Side-chain choices in a minibinder against a DUF1801 protein

A tyrosine on one strand of the DUF1801 domain-containing protein from Micrococcales offers its ring as a resting place for a binder helix. Around it lie loops rich in arginine and lysine, and further aromatic residues.

Target sequence: MRAPLRQQWAGAARTSKSGARSSGTAKSSTRTPDAGASASGPATGPTDVDPRAYIDSLATPRRRVHGHLLLDIYSEVTGEPPVMWGPTMIGYGTYDYTYASGWSGTYFRSGFAPRKAALSLYGLPQEDDAPELWARFGKHRRGASCVYVNKPEDIDLDVLRELIRIGWESDSPHC

Starting minibinder, 65 residues: SLRAIFDEYFDEDNKDFHADLAYRQLLAGALTPAEFRAFAREFSRAYRATLRALRDDDDDYDDDD

The predicted pose of the binder on its target:
């Protein structure tokens, strides 16, 4: 029987709060035999691409501006350097996850992607964890793993900073 | 061929953590290709609906808020 993707996240938890490559100190790892993660496909991991150069390469002028704004905001709130994760995501910090099946990996803790159709914001708290802030945030939509915003002018950036901080300090699964 | 199935539904504009996670499960055999396609279609439909709701003021979007 098909299992929904969200249920497959059961048990995943943030185990490290460091944004610098933390070497996975405090990992909540339930041993994985061998993840068998053949290097195939689009598995997302950190790269050596300069996030500022990536943002400058975006074809849409407004997205270049939005990218630099978010870069400054996320870097200021997290206190960590930005790292490209895969071809388009800019991530801060890391955390380790483990599924009930024993499959495990590492992902960025907080971050964003200035996509053509929307700004994707990762690692923000759930609605129930900050309802008053979400009520003041402005126009957005929630996706399976992120929050989408059309443009920064649609939201309150001070609220965004607080949402980033709450998510950054949280051990809860990200959005 | 498994990469081709992923590329049928996902690209730089819509890929996120859940798509990457589902693909890892496809590679590990925890999802069949049919199960992966069902997930991907549902995800893509939800994603497109979300983008419609967010379109800027020059489209139908500015009449809806």
């Amino acid at each position: 029987m098909r299992a929904p993707l969200r249920q497959q996240w059961a048990g995943a938890a943030r185990t490290s709060k460091s944004g610098a490559r933390s070497s996975g100190t405090a990992k909540s790892s339930t041993r994985t035999p061998d993840a068998g993660a053949s290097a195939s496909g689009p598995a997302t991991g950190p790269t050596d691409v300069d996030p500022r150069a990536y943002i400058d390469s975006l074809a849409t002028p407004r997205r270049r501006v939005h990218g630099h704004l978010l870069l400054d905001i996320y870097s200021e709130v997290t206190g960590e350097p930005p790292v490209m994760w895969g071809p388009t995501m800019i991530g801060y910090g890391t955390y380790d996850y483990t599924y009930a099946s024993g499959w495990s990996g590492t992902y960025f803790r907080s971050g964003f992607a200035p996509r053509k159709a929307a700004l994707s914001l990762y690692g923000l708290p759930q609605e129930d964890d900050a309802p008053e802030l979400w009520a003041r945030f402005g126009k957005h939509r929630r996706g399976a793993s992120c929050v989408y915003v059309n443009k920064p002018e649609d939201i309150d950036l001070d609220v965004l900073r607080e949402l980033i901080r709450i998510g950054w300090e949280s051990d809860s699964p990200h959005c | 061929s498994l990469r081709a199935i992923f590329d049928e539904y996902f690209d730089e504009d819509n890929k996120d953590f859940h798509a990457d996670l589902a693909y890892r499960q496809l590679l590990a055999g925890a999802l069949t290709p049919a199960e992966f396609r069902a997930f991907a279609r549902e995800f893509s439909r939800a994603y497109r609906a979300t983008l419609r709701a967010l379109r800027d003021d020059d489209d139908d979007y500015d009449d809806d808020d």

That tyrosine is target Tyr148, and the binder's third helix meets it through Tyr47, Thr50 and Leu54. The second helix lies along target Pro42 to Thr44 and the rings of target Tyr97, Tyr99, Trp103 and Tyr107, while the loop before it reaches target Arg115 and Ser145. All structures and binding outcomes here are computed, not measured. Each variant mutates the template, meaning the best binder so far, and is compared with it.

The binder carrying Tyr23→Arg is predicted to underperform the template. Tyr23, in the second helix, rests against target Pro42, whereas the arginine variant cannot be placed reliably. Aromatic rings stack well on proline, and a flexible, charged chain is probably a poor substitute.

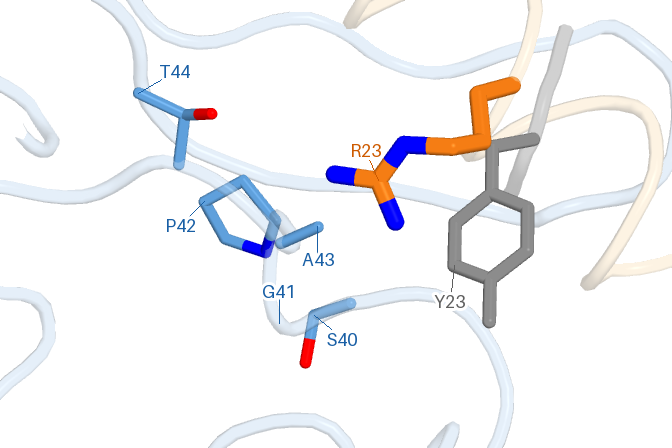
Tyr23→Arg beside target Ser40 to Thr44, with the old side chain gray, the new one orange and target residues blue. Dashes in these pictures mark polar contacts in a single prediction; the description keeps to bonds found in a majority of the models.

With Leu27→Gly, the binder is expected to hold the target more loosely. Leu27 only grazes target Ser38 and Ser40, yet without it no dependable complex emerges. Glycine may destabilize the second helix, which would matter more than those light contacts.

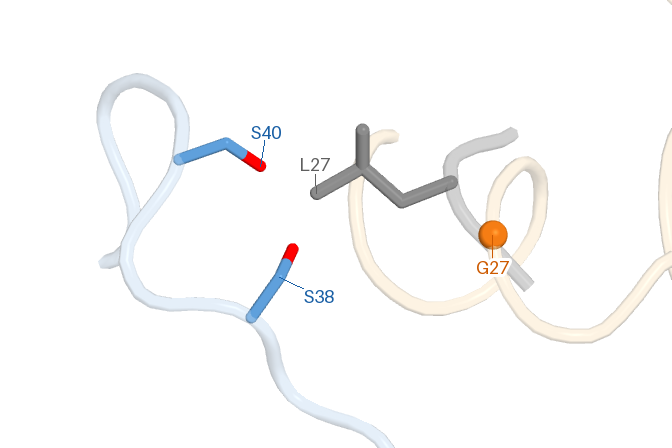
Leu27→Gly laid onto the template's pose, near target Ser38 and Ser40.

Variant Thr50→Ala is predicted to enhance affinity. Alanine packs against target Arg141 and Tyr148, as threonine does, but the binder shifts position. Being smaller and more favorable to a helix, alanine may let the third helix settle more comfortably. This variant becomes the template.

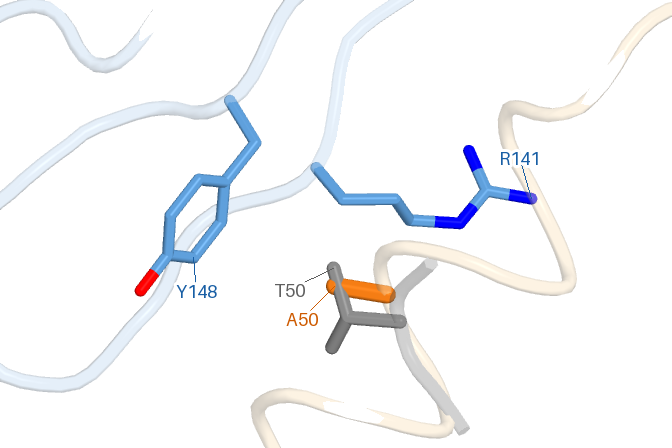
Thr50→Ala beside target Arg141 and Tyr148.

The new template carrying Leu27→Gly falls far behind in predicted binding. Here the leucine brushes only target Ser40, and the glycine variant again has no clear placement. The repeated loss suggests that Leu27 supports the binder's own structure.

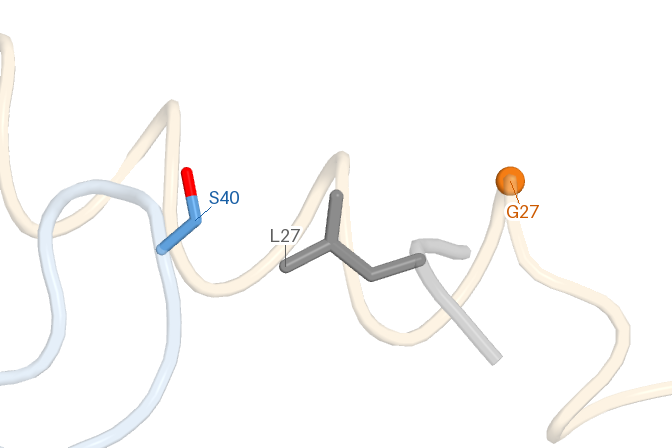
Leu27→Gly laid onto the template's pose, near target Ser40.

With Leu31→Arg, modelled binding is much looser. Leu31, in the loop after the second helix, lies against target Trp9, and the arginine variant finds no convincing fit. A charge is probably ill suited to this nonpolar contact.

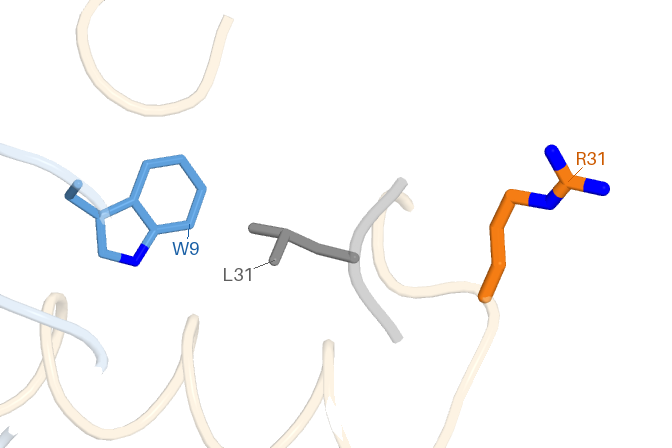
Leu31→Arg laid onto the template's pose, beside target Trp9.

Variant Asp16→Thr is computed to lower affinity sharply. Asp16, just before the second helix, packs against target Tyr122 and hydrogen-bonds to target Ser145. With threonine the arrangement of the complex is uncertain, perhaps because its hydroxyl cannot reproduce the reach or charge of the carboxylate.

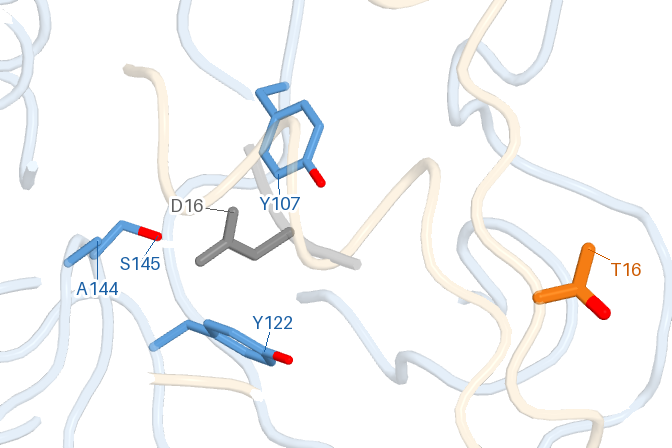
Asp16→Thr laid onto the template's pose, among target Tyr107, Tyr122, Ala144 and Ser145.

The binder carrying Ala38→Val and Tyr47→Phe is predicted to underperform the template by a wide margin. In the template's third helix, Ala38 has no lasting target contact and Tyr47 leans on target Tyr148. The variant cannot be positioned with confidence. Valine's lower helix preference or the missing tyrosine hydroxyl could be responsible, but their effects cannot be separated.

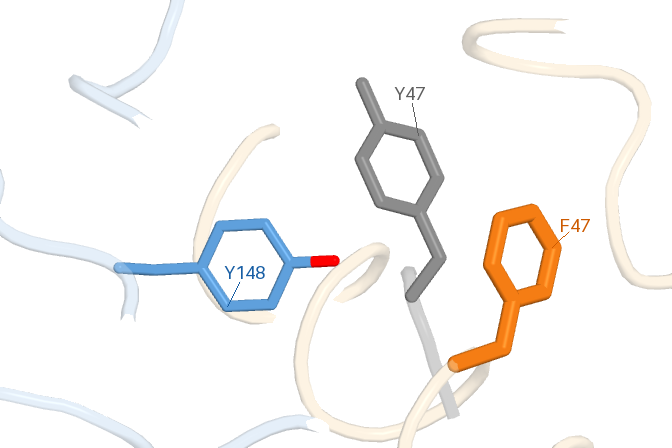
Tyr47→Phe beside target Tyr148.

With Leu54→His, the binder is expected to bind far more loosely. Leu54, late in the third helix, nestles among target Lys139, His140, Arg141, Tyr148 and Val149, and its backbone hydrogen-bonds to target Lys139 and Asn150. Histidine yields no reliable complex. Its flat, polar ring probably fits this pocket less well than a branched hydrocarbon.

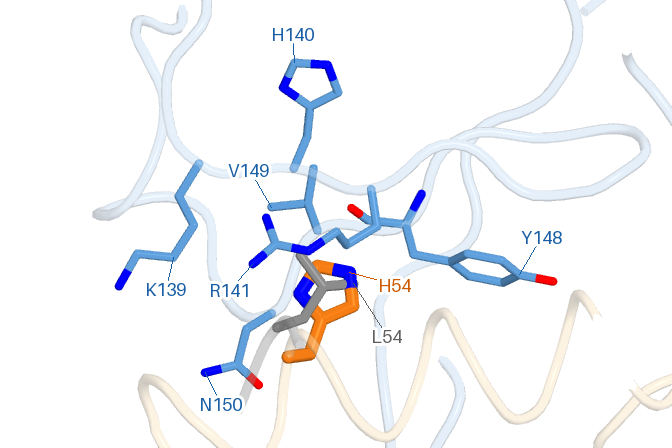
Leu54→His among target Lys139 to Arg141 and Tyr148 to Asn150.

The variant combining Phe17→Pro and Asp57→Glu is predicted to enhance affinity. Phe17 packs against target Tyr97 and Tyr107, with a backbone hydrogen bond to the latter. In a shifted pose, proline touches target Met89, Tyr107, Phe108 and Tyr122. Binder Asp20 gains packing on target Tyr107, binder Leu21 moves there from target Tyr99, and binder Arg24 bonds to the backbone of target Thr44. Proline may suit the start of the second helix, but although neither residue at position 57 makes a steady contact, the gain belongs to the pair. Both mutations enter the template.

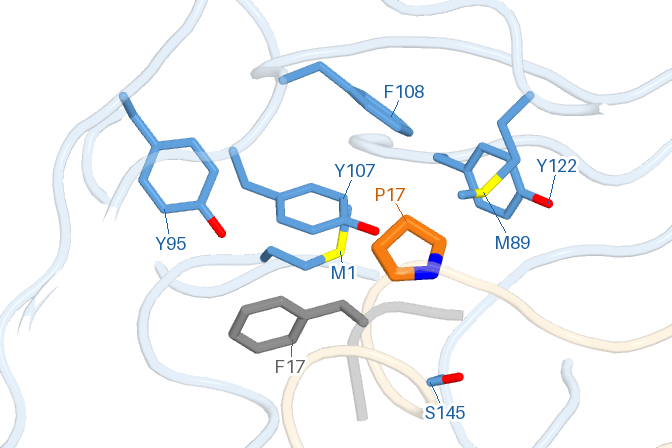
Phe17→Pro among target Met89, Tyr107, Phe108 and Tyr122.

The binder carrying Asp20→Leu is modelled as binding far worse than the template. Asp20, in the second helix, both packs against and hydrogen-bonds to target Thr44 and Tyr107. A leucine side chain cannot form such bonds, which may contribute to the lack of a well-defined complex.

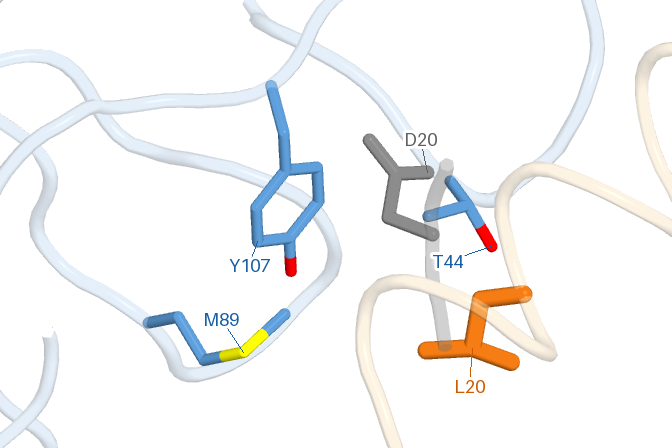
Asp20→Leu near target Thr44, Met89 and Tyr107.

With Leu51→Tyr, predicted binding is much weaker. Either side chain reaches from the third helix to target Ala117, and binder Glu35 even gains a salt bridge with target Arg2. The contacts do not explain the loss.

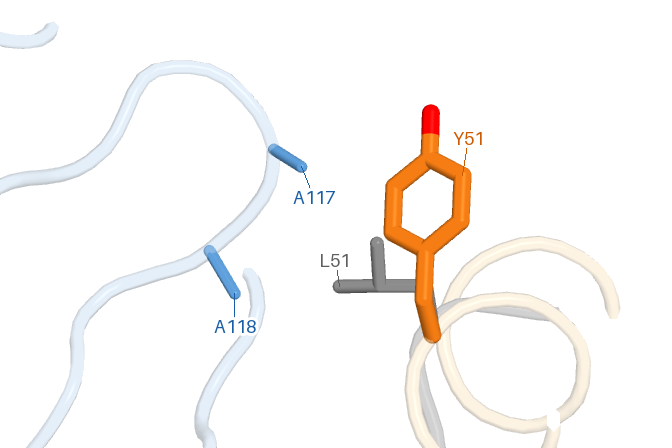
Leu51→Tyr beside target Ala117 and Ala118.

Variant Ala30→Tyr is computed to be strongly affinity-lowering. The loop alanine has no regular partner, and tyrosine merely skims target Thr15 and Ser101. The binder moves, gaining contacts that include a salt bridge from its Glu57 to target Arg141. However, its Lys15 and Arg24 lose hydrogen bonds to target Thr44, and Arg24 leaves target Tyr107. The bulky ring may impose a poorer overall fit.

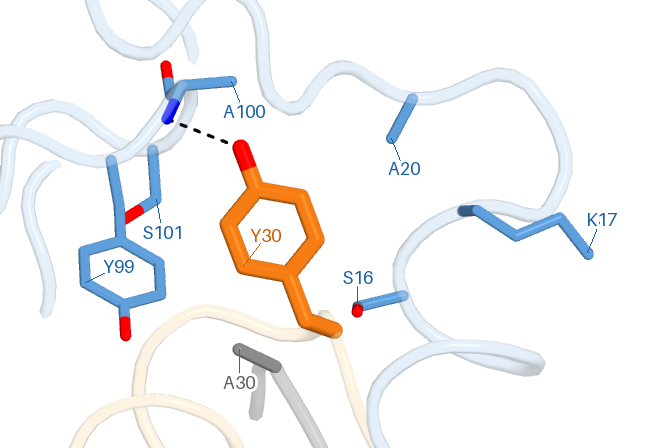
Ala30→Tyr near target Ser16, Lys17, Tyr99 and Ser101.

The binder carrying Asp16→Leu is predicted to fall far short of the template. Aspartate's contacts with target Tyr122 and Ser145 give way to an uncertain placement. Leucine is similar in shape but nonpolar, so this result, like that for threonine, suggests that the carboxylate matters.

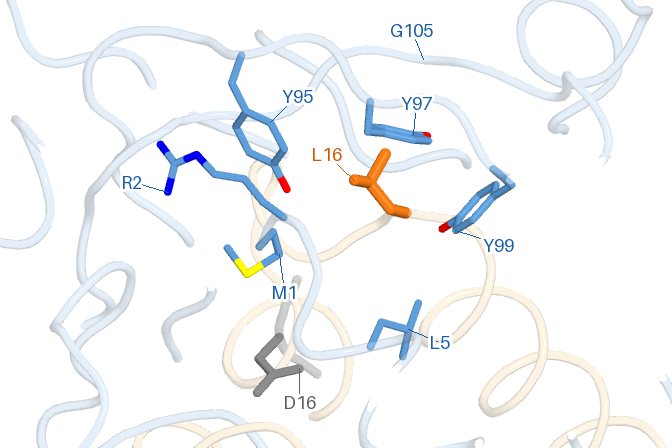
Asp16→Leu laid onto the template's pose, with target residues including Leu5, Tyr95, Tyr97 and Tyr99.

With Tyr47→Asn, the binder is expected to bind more tightly. Asparagine keeps the packing against target Tyr148 and adds a hydrogen bond to the backbone of target Ala144. As the pose adjusts, binder Asp13 engages target Ala117 and binder Leu21 meets target Trp9, while some contacts lapse, including that of binder Asp16 with target Tyr122. A compact amide seems well suited to the exposed backbone here. Asn47 is carried forward.

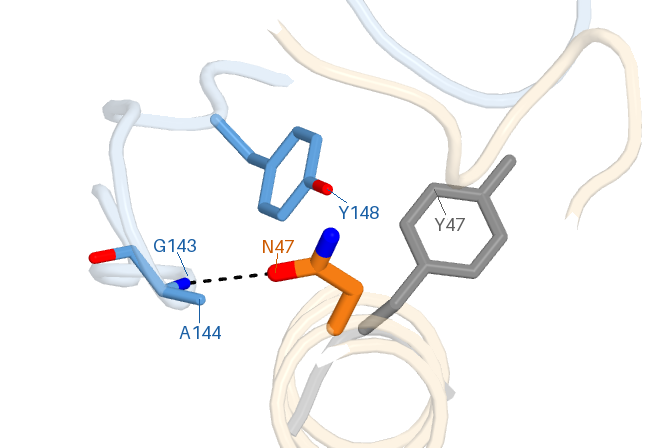
Tyr47→Asn beside target Gly143, Ala144 and Tyr148.

The variant combining Asp16→Gln and Asn47→Trp is predicted to lower affinity greatly. Glutamine hydrogen-bonds to target Tyr122 instead of Ser145 and touches target Cys146. Tryptophan stays against target Tyr148 but lacks the bond to target Ala144, and the shifted binder's Asp13 leaves target Ala117. Either larger side chain, or both, could cause the loss.

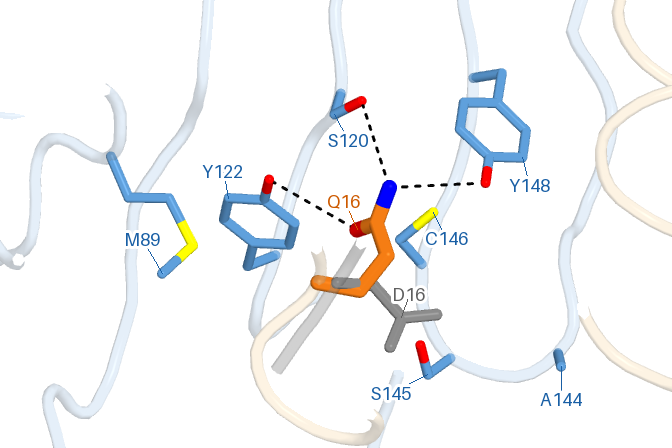
Asp16→Gln among target Tyr122, Ser145 and Cys146.

The binder carrying Phe43→Glu outperforms the template in predicted binding. Both residues pack from the third helix against target Ala144, but glutamate also forms a salt bridge with target Arg6, a likely source of the gain. Elsewhere, binder Lys15 and Tyr23 pick up contacts with target Gly41 and Thr44, respectively. Glu43 joins the template.

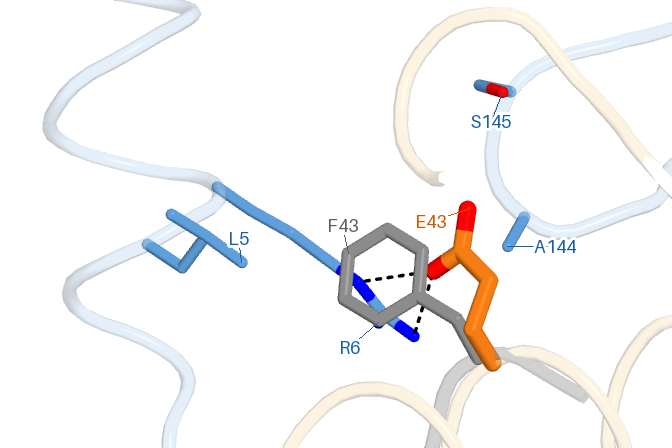
Phe43→Glu near target Leu5, Arg6, Ala144 and Ser145.

With Asp20→Tyr, the binder is expected to bind about as well as the template. Aspartate here hydrogen-bonds to target Tyr107 and the backbone of target Ala43, whereas tyrosine packs against target Thr44, Gly86 and Met89. Binder Asp16 gains bonds to target Arg115 and Tyr122, while binder Arg3 and Phe6 leave target Pro42. Unlike leucine on an earlier template, tyrosine apparently makes up for what it removes. The template keeps Asp20.

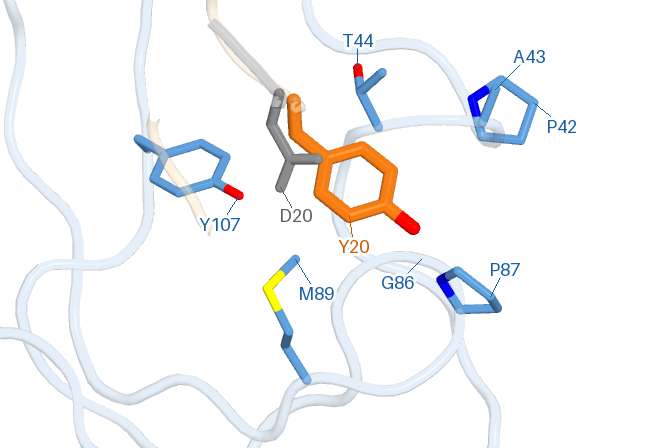
Asp20→Tyr among target Pro42 to Thr44, Gly86, Met89 and Tyr107.

The variant combining Glu12→Asp and Tyr61→Phe is computed to roughly preserve affinity. Loop position 12 retains its backbone hydrogen bond to target Arg115, and aspartate adds contacts with target Ala39 and Ser40. Binder Lys15 loses its packing on target Gly41 and its backbone bond to target Arg115, perhaps offsetting these. Neither ring at position 61 engages the target consistently. The template is unchanged.

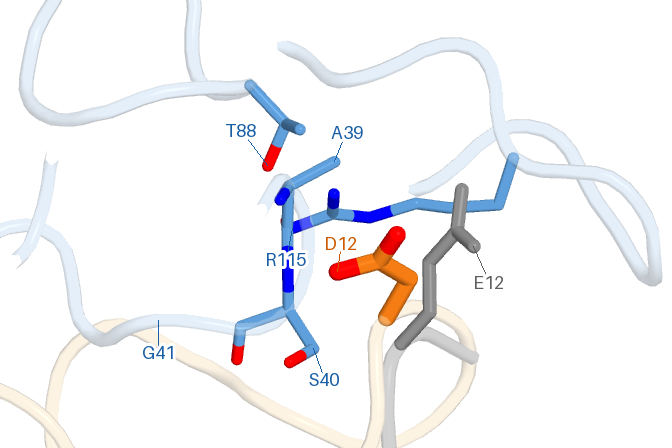
Glu12→Asp near target Ala39, Ser40 and Arg115.

The binder carrying Gln25→Pro is predicted to bind far less well than the template. Gln25 hydrogen-bonds to target Tyr99 and lies against both that ring and target Trp103. Proline keeps only the packing on Tyr99, and the binder shifts, its Asp13 losing bonds to the backbone of target Lys116 and Ala117. Position 25 lies well inside the second helix, where proline probably breaks the helical hydrogen bonding.

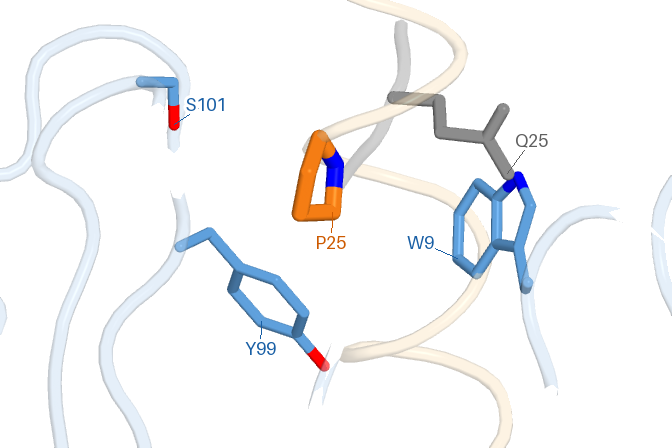
Gln25→Pro near target Trp9, Tyr99 and Ser101, with the template laid onto the variant's pose.

The best design overall carries Phe17→Pro, Phe43→Glu, Tyr47→Asn, Thr50→Ala and Asp57→Glu. It is predicted to bind far better than the starting binder, through a confidently modelled interface.

Final sequence: SLRAIFDEYFDEDNKDPHADLAYRQLLAGALTPAEFRAFAREESRANRAALRALRDEDDDYDDDD

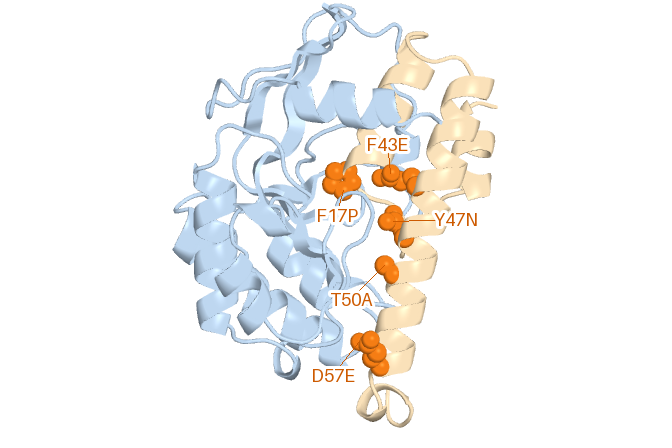
The final complex, with the target pale blue, the binder pale orange and the side chains that differ from the start as orange spheres.

Along the binder's third helix, the predictions favor compact side chains against target Tyr148: alanine at 50, and asparagine at 47, where it also bonds to the backbone of target Ala144. They prefer leucine to the rings tried at 51 and 54. Acidic residues complement the basic surroundings, with Glu43 pairing with target Arg6. Glu57 pairs with target Arg141 in the final model, although its separate value is untested.

In the second helix and its flanking loops, the predictions favor aspartate at 16 for target Ser145, tyrosine at 23 for target Pro42, glutamine at 25 for target Tyr99, and leucine at 31 near target Leu5 and Trp9. Proline at 17, tested only together with Glu57, sits against target Tyr107 and Tyr122. Position 20 accepts aspartate or tyrosine, but leucine fares poorly. The predictions also weigh against arginine at 23 or 31, a bulky ring at 30, and helix-breaking residues at 25 or 27, even where the original side chain hardly meets the target.